# Fitting a nanobody to the helices of survivin

An exposed tryptophan, a stretch of greasy helix and a scattering of charges pose a mixed problem: a binder has to cover the nonpolar surface without stranding polar groups away from water. That is the site here, on isoform 2 of baculoviral IAP repeat-containing protein 5, or survivin. Every structure and effect below is computed, and none comes from a measurement.

Target sequence: MGAPALPQIWQLYLKNYRIATFKNWPFLEDCACTPERMAEAGFIHCPTENEPDLAQCFFCFKELEGWEPDDNPIEEHRKHSPGCAFLTVKKQMEELTVSEFLKLDRQRAKNKIVCMIENKD

Starting nanobody: ELQLVESGGGLVQAGGSLTVSCAASGFAVSTVVMGWSRQAPGKERELVAYIFVSGLTLYEDTVKGRFTISRDNAKNTLYLQMNSLKPEDTAMYYCARVDEEYGPRLYWGQGTQVTVSG

Folding the sequences together gives this model.
Amino acid sequence: MGAPALPQIWQLYLKNYRIATFKNWPFLEDCACTPERMAEAGFIHCPTENEPDLAQCFFCFKELEGWEPDDNPIEEHRKHSPGCAFLTVKKQMEELTVSEFLKLDRQRAKNKIVCMIENKD
Amino acid sequence: ELQLVESGGGLVQAGGSLTVSCAASGFAVSTVVMGWSRQAPGKERELVAYIFVSGLTLYEDTVKGRFTISRDNAKNTLYLQMNSLKPEDTAMYYCARVDEEYGPRLYWGQGTQVTVSG
Repeated sequence: MGAPALPQIWQLYLKNYRIATFKNWPFLEDCACTPERMAEAGFIHCPTENEPDLAQCFFCFKELEGWEPDDNPIEEHRKHSPGCAFLTVKKQMEELTVSEFLKLDRQRAKNKIVCMIENKD
Repeated sequence: ELQLVESGGGLVQAGGSLTVSCAASGFAVSTVVMGWSRQAPGKERELVAYIFVSGLTLYEDTVKGRFTISRDNAKNTLYLQMNSLKPEDTAMYYCARVDEEYGPRLYWGQGTQVTVSG
């Protein structure tokens, strides 16, 4: 059985769609890395049989695993992918113009291409 | 077959209002990001508005506060309500479907002309 189907990529710009990807996530309360905080940092849950806590940023495609309850998702994201433009967006999605959103999404598309090239070893 | 047919354009006075429509077939407007773009004579095409599957709407600065994008899923139709029209809004208006994998791809119809006088 493969990984669950992910939402259409533009929907992942919305936090609630990212939160919905977290299924059987072990850090639900009294943790720094709850599904809401993971989603706020840009992560989606991408579990595999061997990596049940695998999370990936929807924007830069960086994958992180081995999460601990006191991990700060934003700080872990910044530490491991400091160039991710999603981390620097100050506006809420509904505050962006069409042009601003498309400039941001061009960067996401470039990141996807880079990720695909790096994974073709 | 995927089709988009714009209608409802016409001549309006500055300060007036007009709604243009886009009838879609071959897909459901509720399942993809839809949008409007426009092209004035001698100018490059410019983006106007998008509506996301979630219902989130985004606008270009030049129309924000004056234009409203919406959809009627039962009629499979996209709308652009244009208020406080200005002569610079004169353009051919195109309905667009976004099909993005590496960035937005737009499929659009033949357009409907909006002309604002005065």

Numbering is sequential along each chain, with no antibody scheme. Initially, the nanobody's three binding loops, CDR1 to CDR3, converge on target W10. CDR2 also lies along target residues M93 to L102, while CDR3 reaches toward target R108 and M116. Each step makes replacements in the running best and is compared with it.

## Where CDR2 and CDR3 meet the helices

Step 1 changes S to G at position 54 in CDR2 and Y to N at position 102 in CDR3, and is predicted to be neutral. Glycine only grazes target Y17, where serine rested, and asparagine gives up the contact with target M116. A new hydrogen bond from the binder's V53 backbone to target Y17 may compensate. The starting design stays.

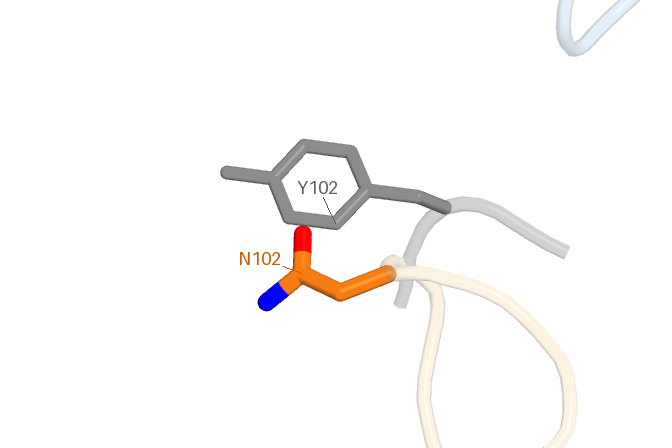
Y to N at position 102, old binder overlaid on the new pose, with the old side chain gray, the new one orange and no target residue (blue elsewhere) near enough to draw. Each close-up shows one of several predicted models, with close polar atoms joined by dashes; the description keeps to bonds found in a majority of the models.

In step 2, Y to A at position 59 and E to T at position 101 are predicted to weaken binding greatly. Binder Y59 had a backbone-to-backbone hydrogen bond with target V98, while binder E101 brushed target R108 and K112. The variant cannot be placed reliably. Alanine could make the same backbone bond, so the contacts leave the loss unexplained.

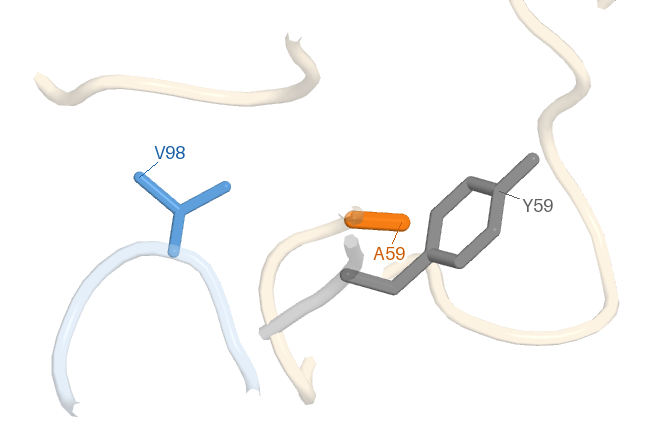
Y to A at position 59, beside target V98.

Step 3 pairs L to Y at position 58 with E to Q at position 101, and the result is expected to be a much weaker binder. The leucine sat against target M93 and F101; now no dependable binding arrangement emerges. Tyrosine may crowd that patch, or the negative charge removed here and in step 2 may matter.

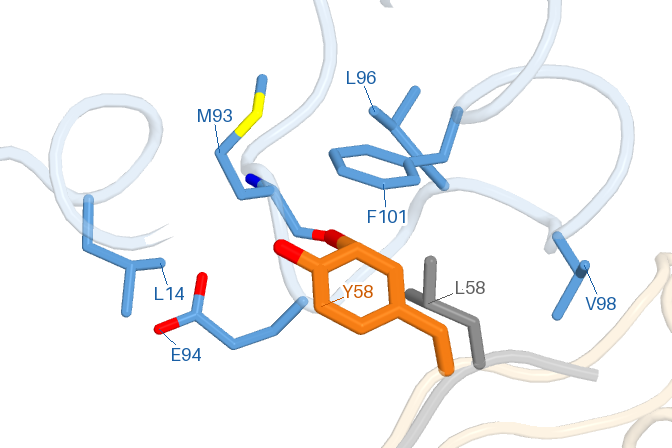
L to Y at position 58, with target M93, L96, V98 and F101.

A to T at position 28 and E to T at position 100, in step 4, are predicted to leave binding about the same. Position 28, in CDR1, has no lasting contact either way. At 100, threonine stays against target W10 and trades a salt bridge with target R108 for a backbone hydrogen bond. Relief of the repulsion from target D105 may balance that trade. Neither replacement is kept.

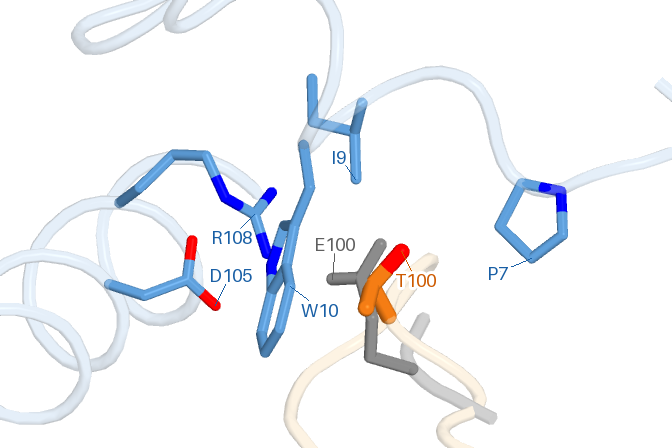
E to T at position 100, among target I9, W10, D105 and R108.

Step 5 brings V to P at position 53 and Y to F at position 102, which are predicted to strengthen binding. Proline meets target L6 where valine met Q11, and phenylalanine loses tyrosine's hold on target M116. Binder L58 and E60 gain packing against target V98 and S99, respectively, perhaps because proline's constrained backbone reseats CDR2. This design becomes the running best.

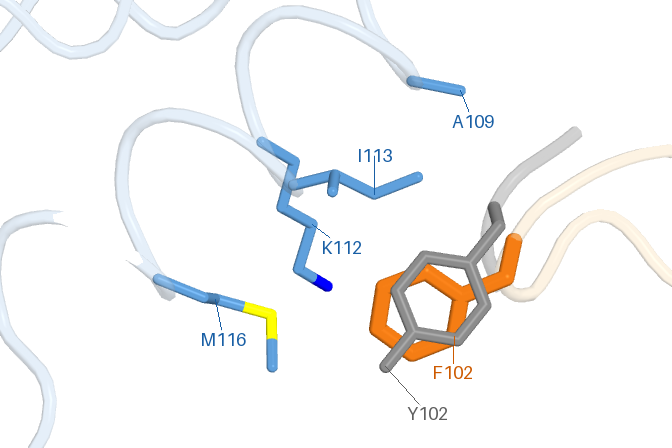
Y to F at position 102, near target A109, K112, I113 and M116.

## Around the target's tryptophan

For step 6, P to W at position 53 joins R to Y at position 97, and the pair is predicted to diminish binding sharply. Proline lay against target L6, and the CDR3 arginine had no stable target partner. With no trustworthy complex to inspect, crowding by the bulky new indole and a disturbed CDR3 base are both plausible causes.

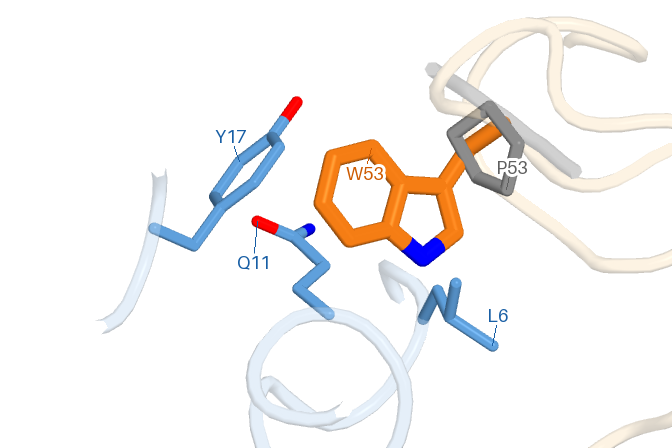
P to W at position 53, overlaid on the earlier pose with target L6, Q11 and Y17.

Step 7, F to Y at position 27 with F to L at position 52, is predicted to be strongly deleterious. Binder F27 made no sustained contact, but binder F52 touched target W10 and F101. The variant's placement is uncertain. Leucine lacks the broad, flat face that suits those aromatic neighbors, making it the likelier culprit.

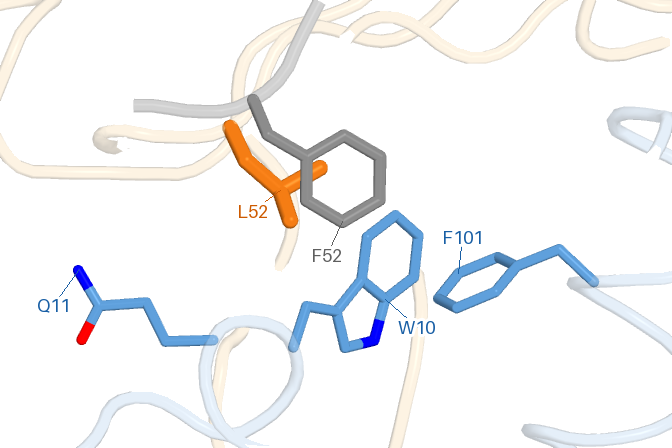
F to L at position 52, with target W10, Q11 and F101.

Step 8 combines A to T at position 28 with L to Y at position 106 and is predicted to boost binding. Threonine remains off the interface, and the new CDR3 tyrosine only skims target L102. Elsewhere, binder P53 meets target Q11 and binder E100 and E101 gain backbone hydrogen bonds to target R108, though some packing on target E94 and V98 goes. The benefit looks indirect. Both replacements enter the running best.

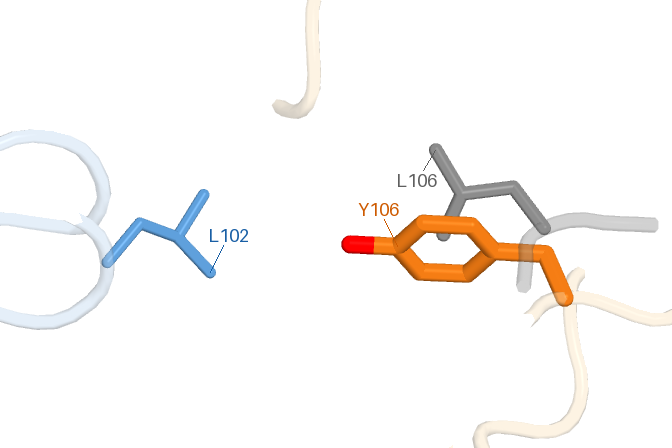
L to Y at position 106, beside target L102.

## CDR2 and the nonpolar patch

With L to G at position 58 and Y to N at position 59, step 9 is expected to give a far weaker binder. Leucine covered target F101 and tyrosine's backbone bonded to target V98; the variant finds no convincing fit. Glycine removes the nonpolar side chain and may also loosen the strand that presents this backbone bond.

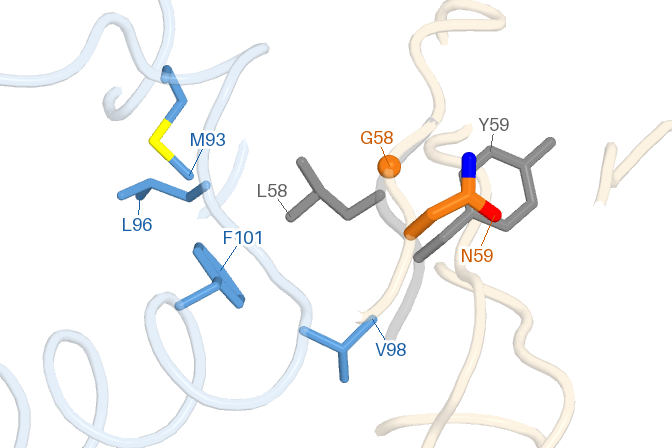
L to G at position 58 and Y to N at position 59, with target M93, L96, V98 and F101.

Step 10 makes Y to V at position 50 and Y to W at position 59, together predicted to weaken binding. Binder Y50 spanned target W10, V98 and L102, whereas valine reaches only W10. Tryptophan preserves the backbone bond to target V98, so the shortened reach at 50 is the more apparent cost, even though binder L47 picks up contact with target V98 and L102.

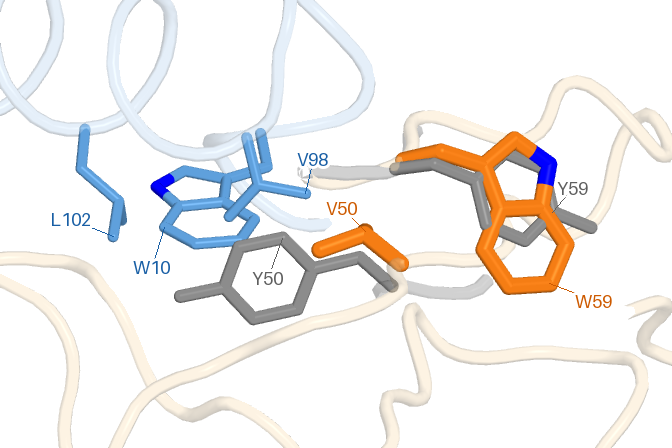
Y to V at position 50 and Y to W at position 59, with target W10, V98 and L102.

## CDR3 between target W10 and R108

In step 11, R to L at position 97 and E to F at position 100 are predicted to diminish binding severely. Phenylalanine spreads over target I9, W10, F101 and D105 but cannot make glutamate's hydrogen bonds to the target backbone. Binder Y50 also loses target W10, suggesting that the new ring displaces useful packing. Position 97 still has no regular contact, though it may support the loop.

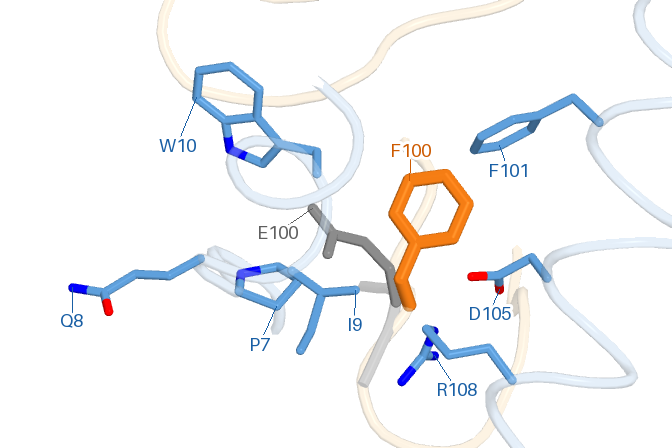
E to F at position 100, among target I9, W10, F101, D105 and R108.

Y to K at position 59 and E to Y at position 100 make up step 12, which is predicted to be deleterious. The new tyrosine lies along target Q8, I9 and W10 and hydrogen-bonds to Q8. However, lysine loses the backbone pairing with target V98, and binder E101 loses its salt bridge to target K112. Those losses may outweigh the added surface.

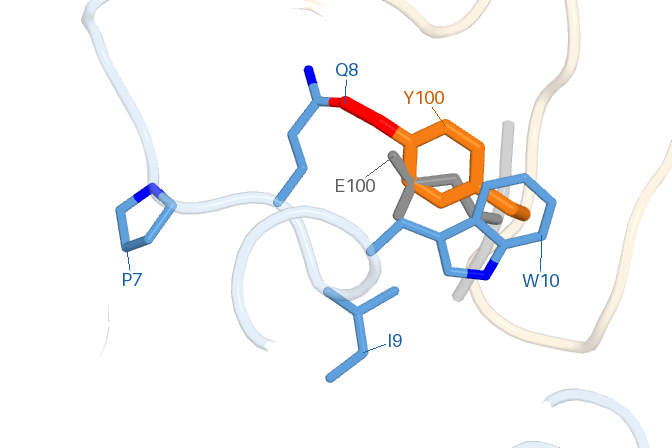
E to Y at position 100, alongside target P7, Q8, I9 and W10.

Step 13 introduces L to F at position 56 and E to T at position 100, a combination predicted to be beneficial. Phenylalanine keeps target M93 and E94 and extends to nonpolar L14. Threonine gives up glutamate's bonds to the target backbone but retains target W10 and R108. Binder S54 gains a hydrogen bond to target Q11, and binder L58 reaches target L96. Neither replacement can claim sole credit, and both join the running best.

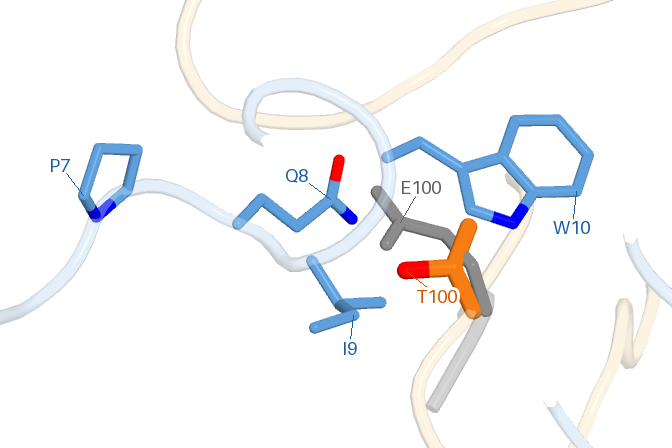
E to T at position 100, alongside target P7, Q8, I9 and W10.

## Along the target from M93 to A109

Step 14 changes L to E at position 58 and Y to W at position 59 and is predicted to weaken binding drastically. Leucine nestled against target L96 and F101, next to position 59's backbone bond with target V98. No reliable arrangement is found for the variant. Burying a carboxylate in that greasy patch would probably be costly.

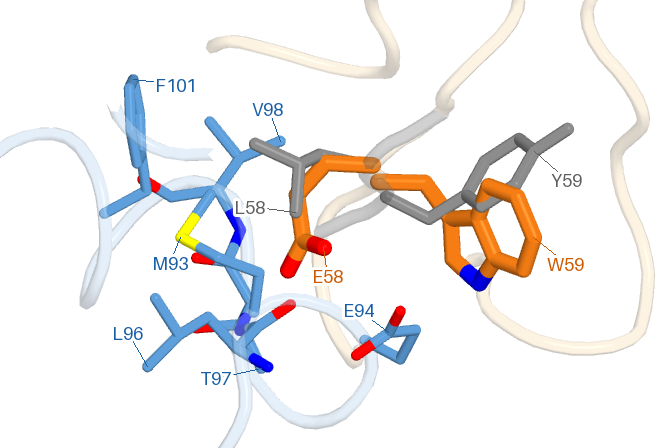
L to E at position 58 and Y to W at position 59, overlaid on the earlier pose with target M93, L96, V98 and F101.

After G to R at position 103 and P to M at position 104, the design in step 15 is expected to be a much weaker binder. Glycine passed close to target D105, R108 and A109, and proline leaned on target W10. The new complex is too uncertain to read. Glycine and proline often shape turns, so CDR3 may lose its geometry.

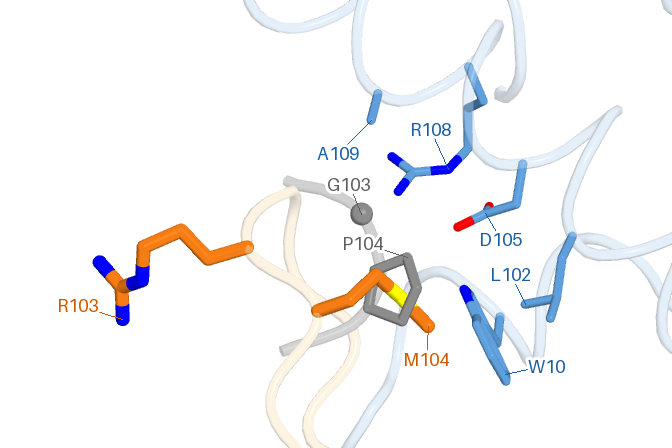
G to R at position 103 and P to M at position 104, with target W10, D105, R108 and A109.

Step 16, F to K at position 56 plus G to A at position 103, is predicted to be highly deleterious. Lysine forms a salt bridge with target E94 but leaves target M93. Alanine makes only glancing contact, while binder T100 and E101 lose their backbone hydrogen bonds to target R108. Even a methyl group may shift CDR3, and the new salt bridge does not appear to repay the losses.

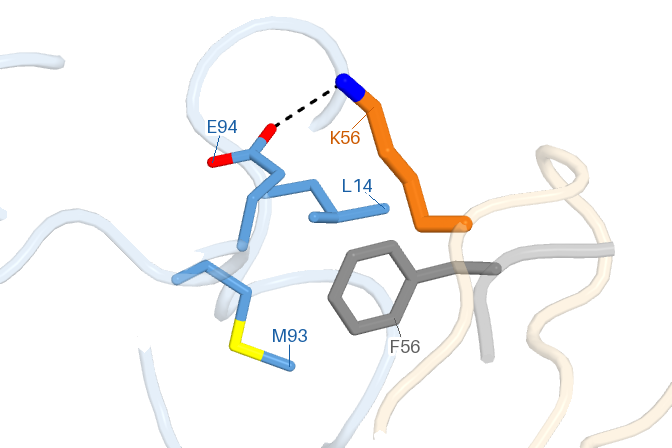
F to K at position 56, with target L14, M93 and E94.

## The CDR2 loop and its neighbors

In step 17, Y to R at position 50 and P to L at position 53 are predicted to diminish binding greatly. Leucine keeps target Q11 and adds Q8, but arginine holds only target V98, dropping W10 and L102. Binder P104 also slips off target W10. A flexible, charged side chain seems a poor substitute for a ring among these nonpolar residues.

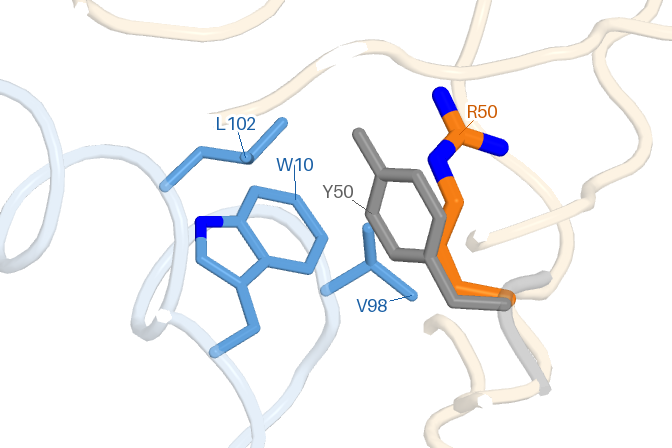
Y to R at position 50, with target W10, V98 and L102.

Step 18 takes F to L at position 56 and D to E at position 99, and is predicted to be neutral. Leucine retains target M93 and E94 without L14, and neither acid at 99 engages the target consistently. The bond from binder S54 to target Q11 goes, while binder P104 gains target L102. The ring at 56 therefore looks dispensable here, but the running best is unchanged.

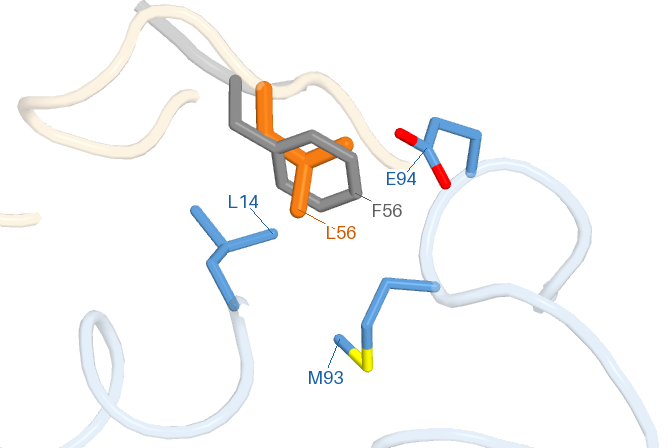
F to L at position 56, with target L14, M93 and E94.

S to R at position 54 and F to L at position 56, in step 19, are predicted to weaken binding. Serine hydrogen-bonded to target Q11 and rested on Y17, whereas arginine merely brushes them. Leucine keeps target L14, M93 and E94. Since it was tolerated in step 18, the long arginine is the more probable cause.

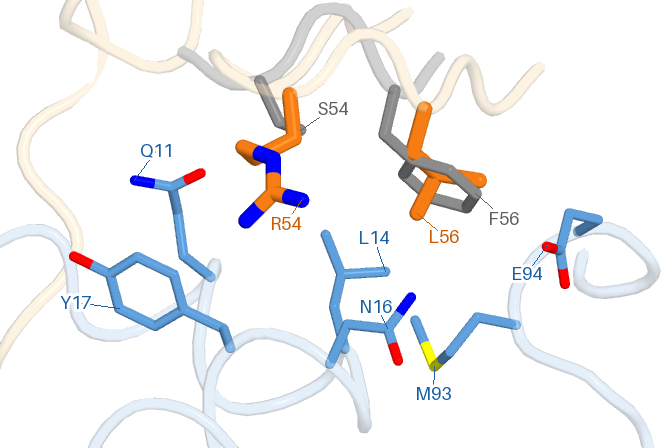
S to R at position 54 and F to L at position 56, with target Q11, L14, Y17, M93 and E94.

## The interface as a whole

The overall best is the design from step 13, expected to be a much stronger binder than the start. It carries T28, P53, F56, T100, F102 and Y106.

Final sequence: ELQLVESGGGLVQAGGSLTVSCAASGFTVSTVVMGWSRQAPGKERELVAYIFPSGFTLYEDTVKGRFTISRDNAKNTLYLQMNSLKPEDTAMYYCARVDTEFGPRYYWGQGTQVTVSG

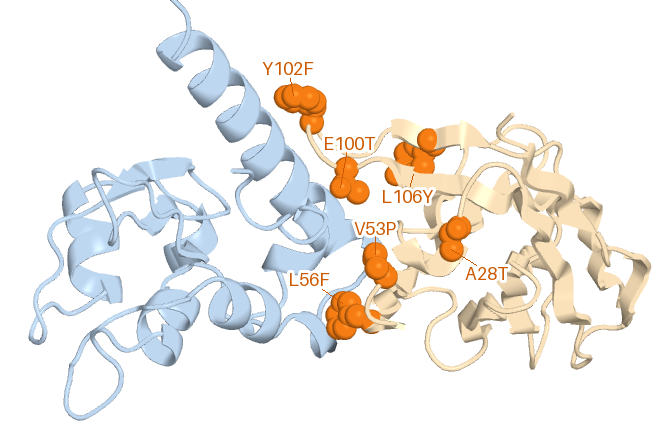
The final complex, with the target pale blue, the binder pale orange and side chains that differ from the start as orange spheres.

Because replacements came in pairs, preferences at single positions are inferences. The predictions favor a nonpolar enclosure for target W10, built from aromatic binder Y50 and F52 with help from V33 and P104. Along CDR2, they favor a small residue at 54, leucine or phenylalanine at 56, leucine at 58 and tyrosine at 59, its backbone paired with target V98. Next door, binder E60 hydrogen-bonds to target S99.

In CDR3, they favor threonine or glutamate over an aromatic ring at 100, glutamate at 101 facing target K112, and glycine at 103, with the loop's backbone bonded to target R108. They disfavor charges at binder positions 50, 56 and 58, smaller side chains in place of the rings at 50 and 52, and changes to the glycine-proline pair at 103 and 104.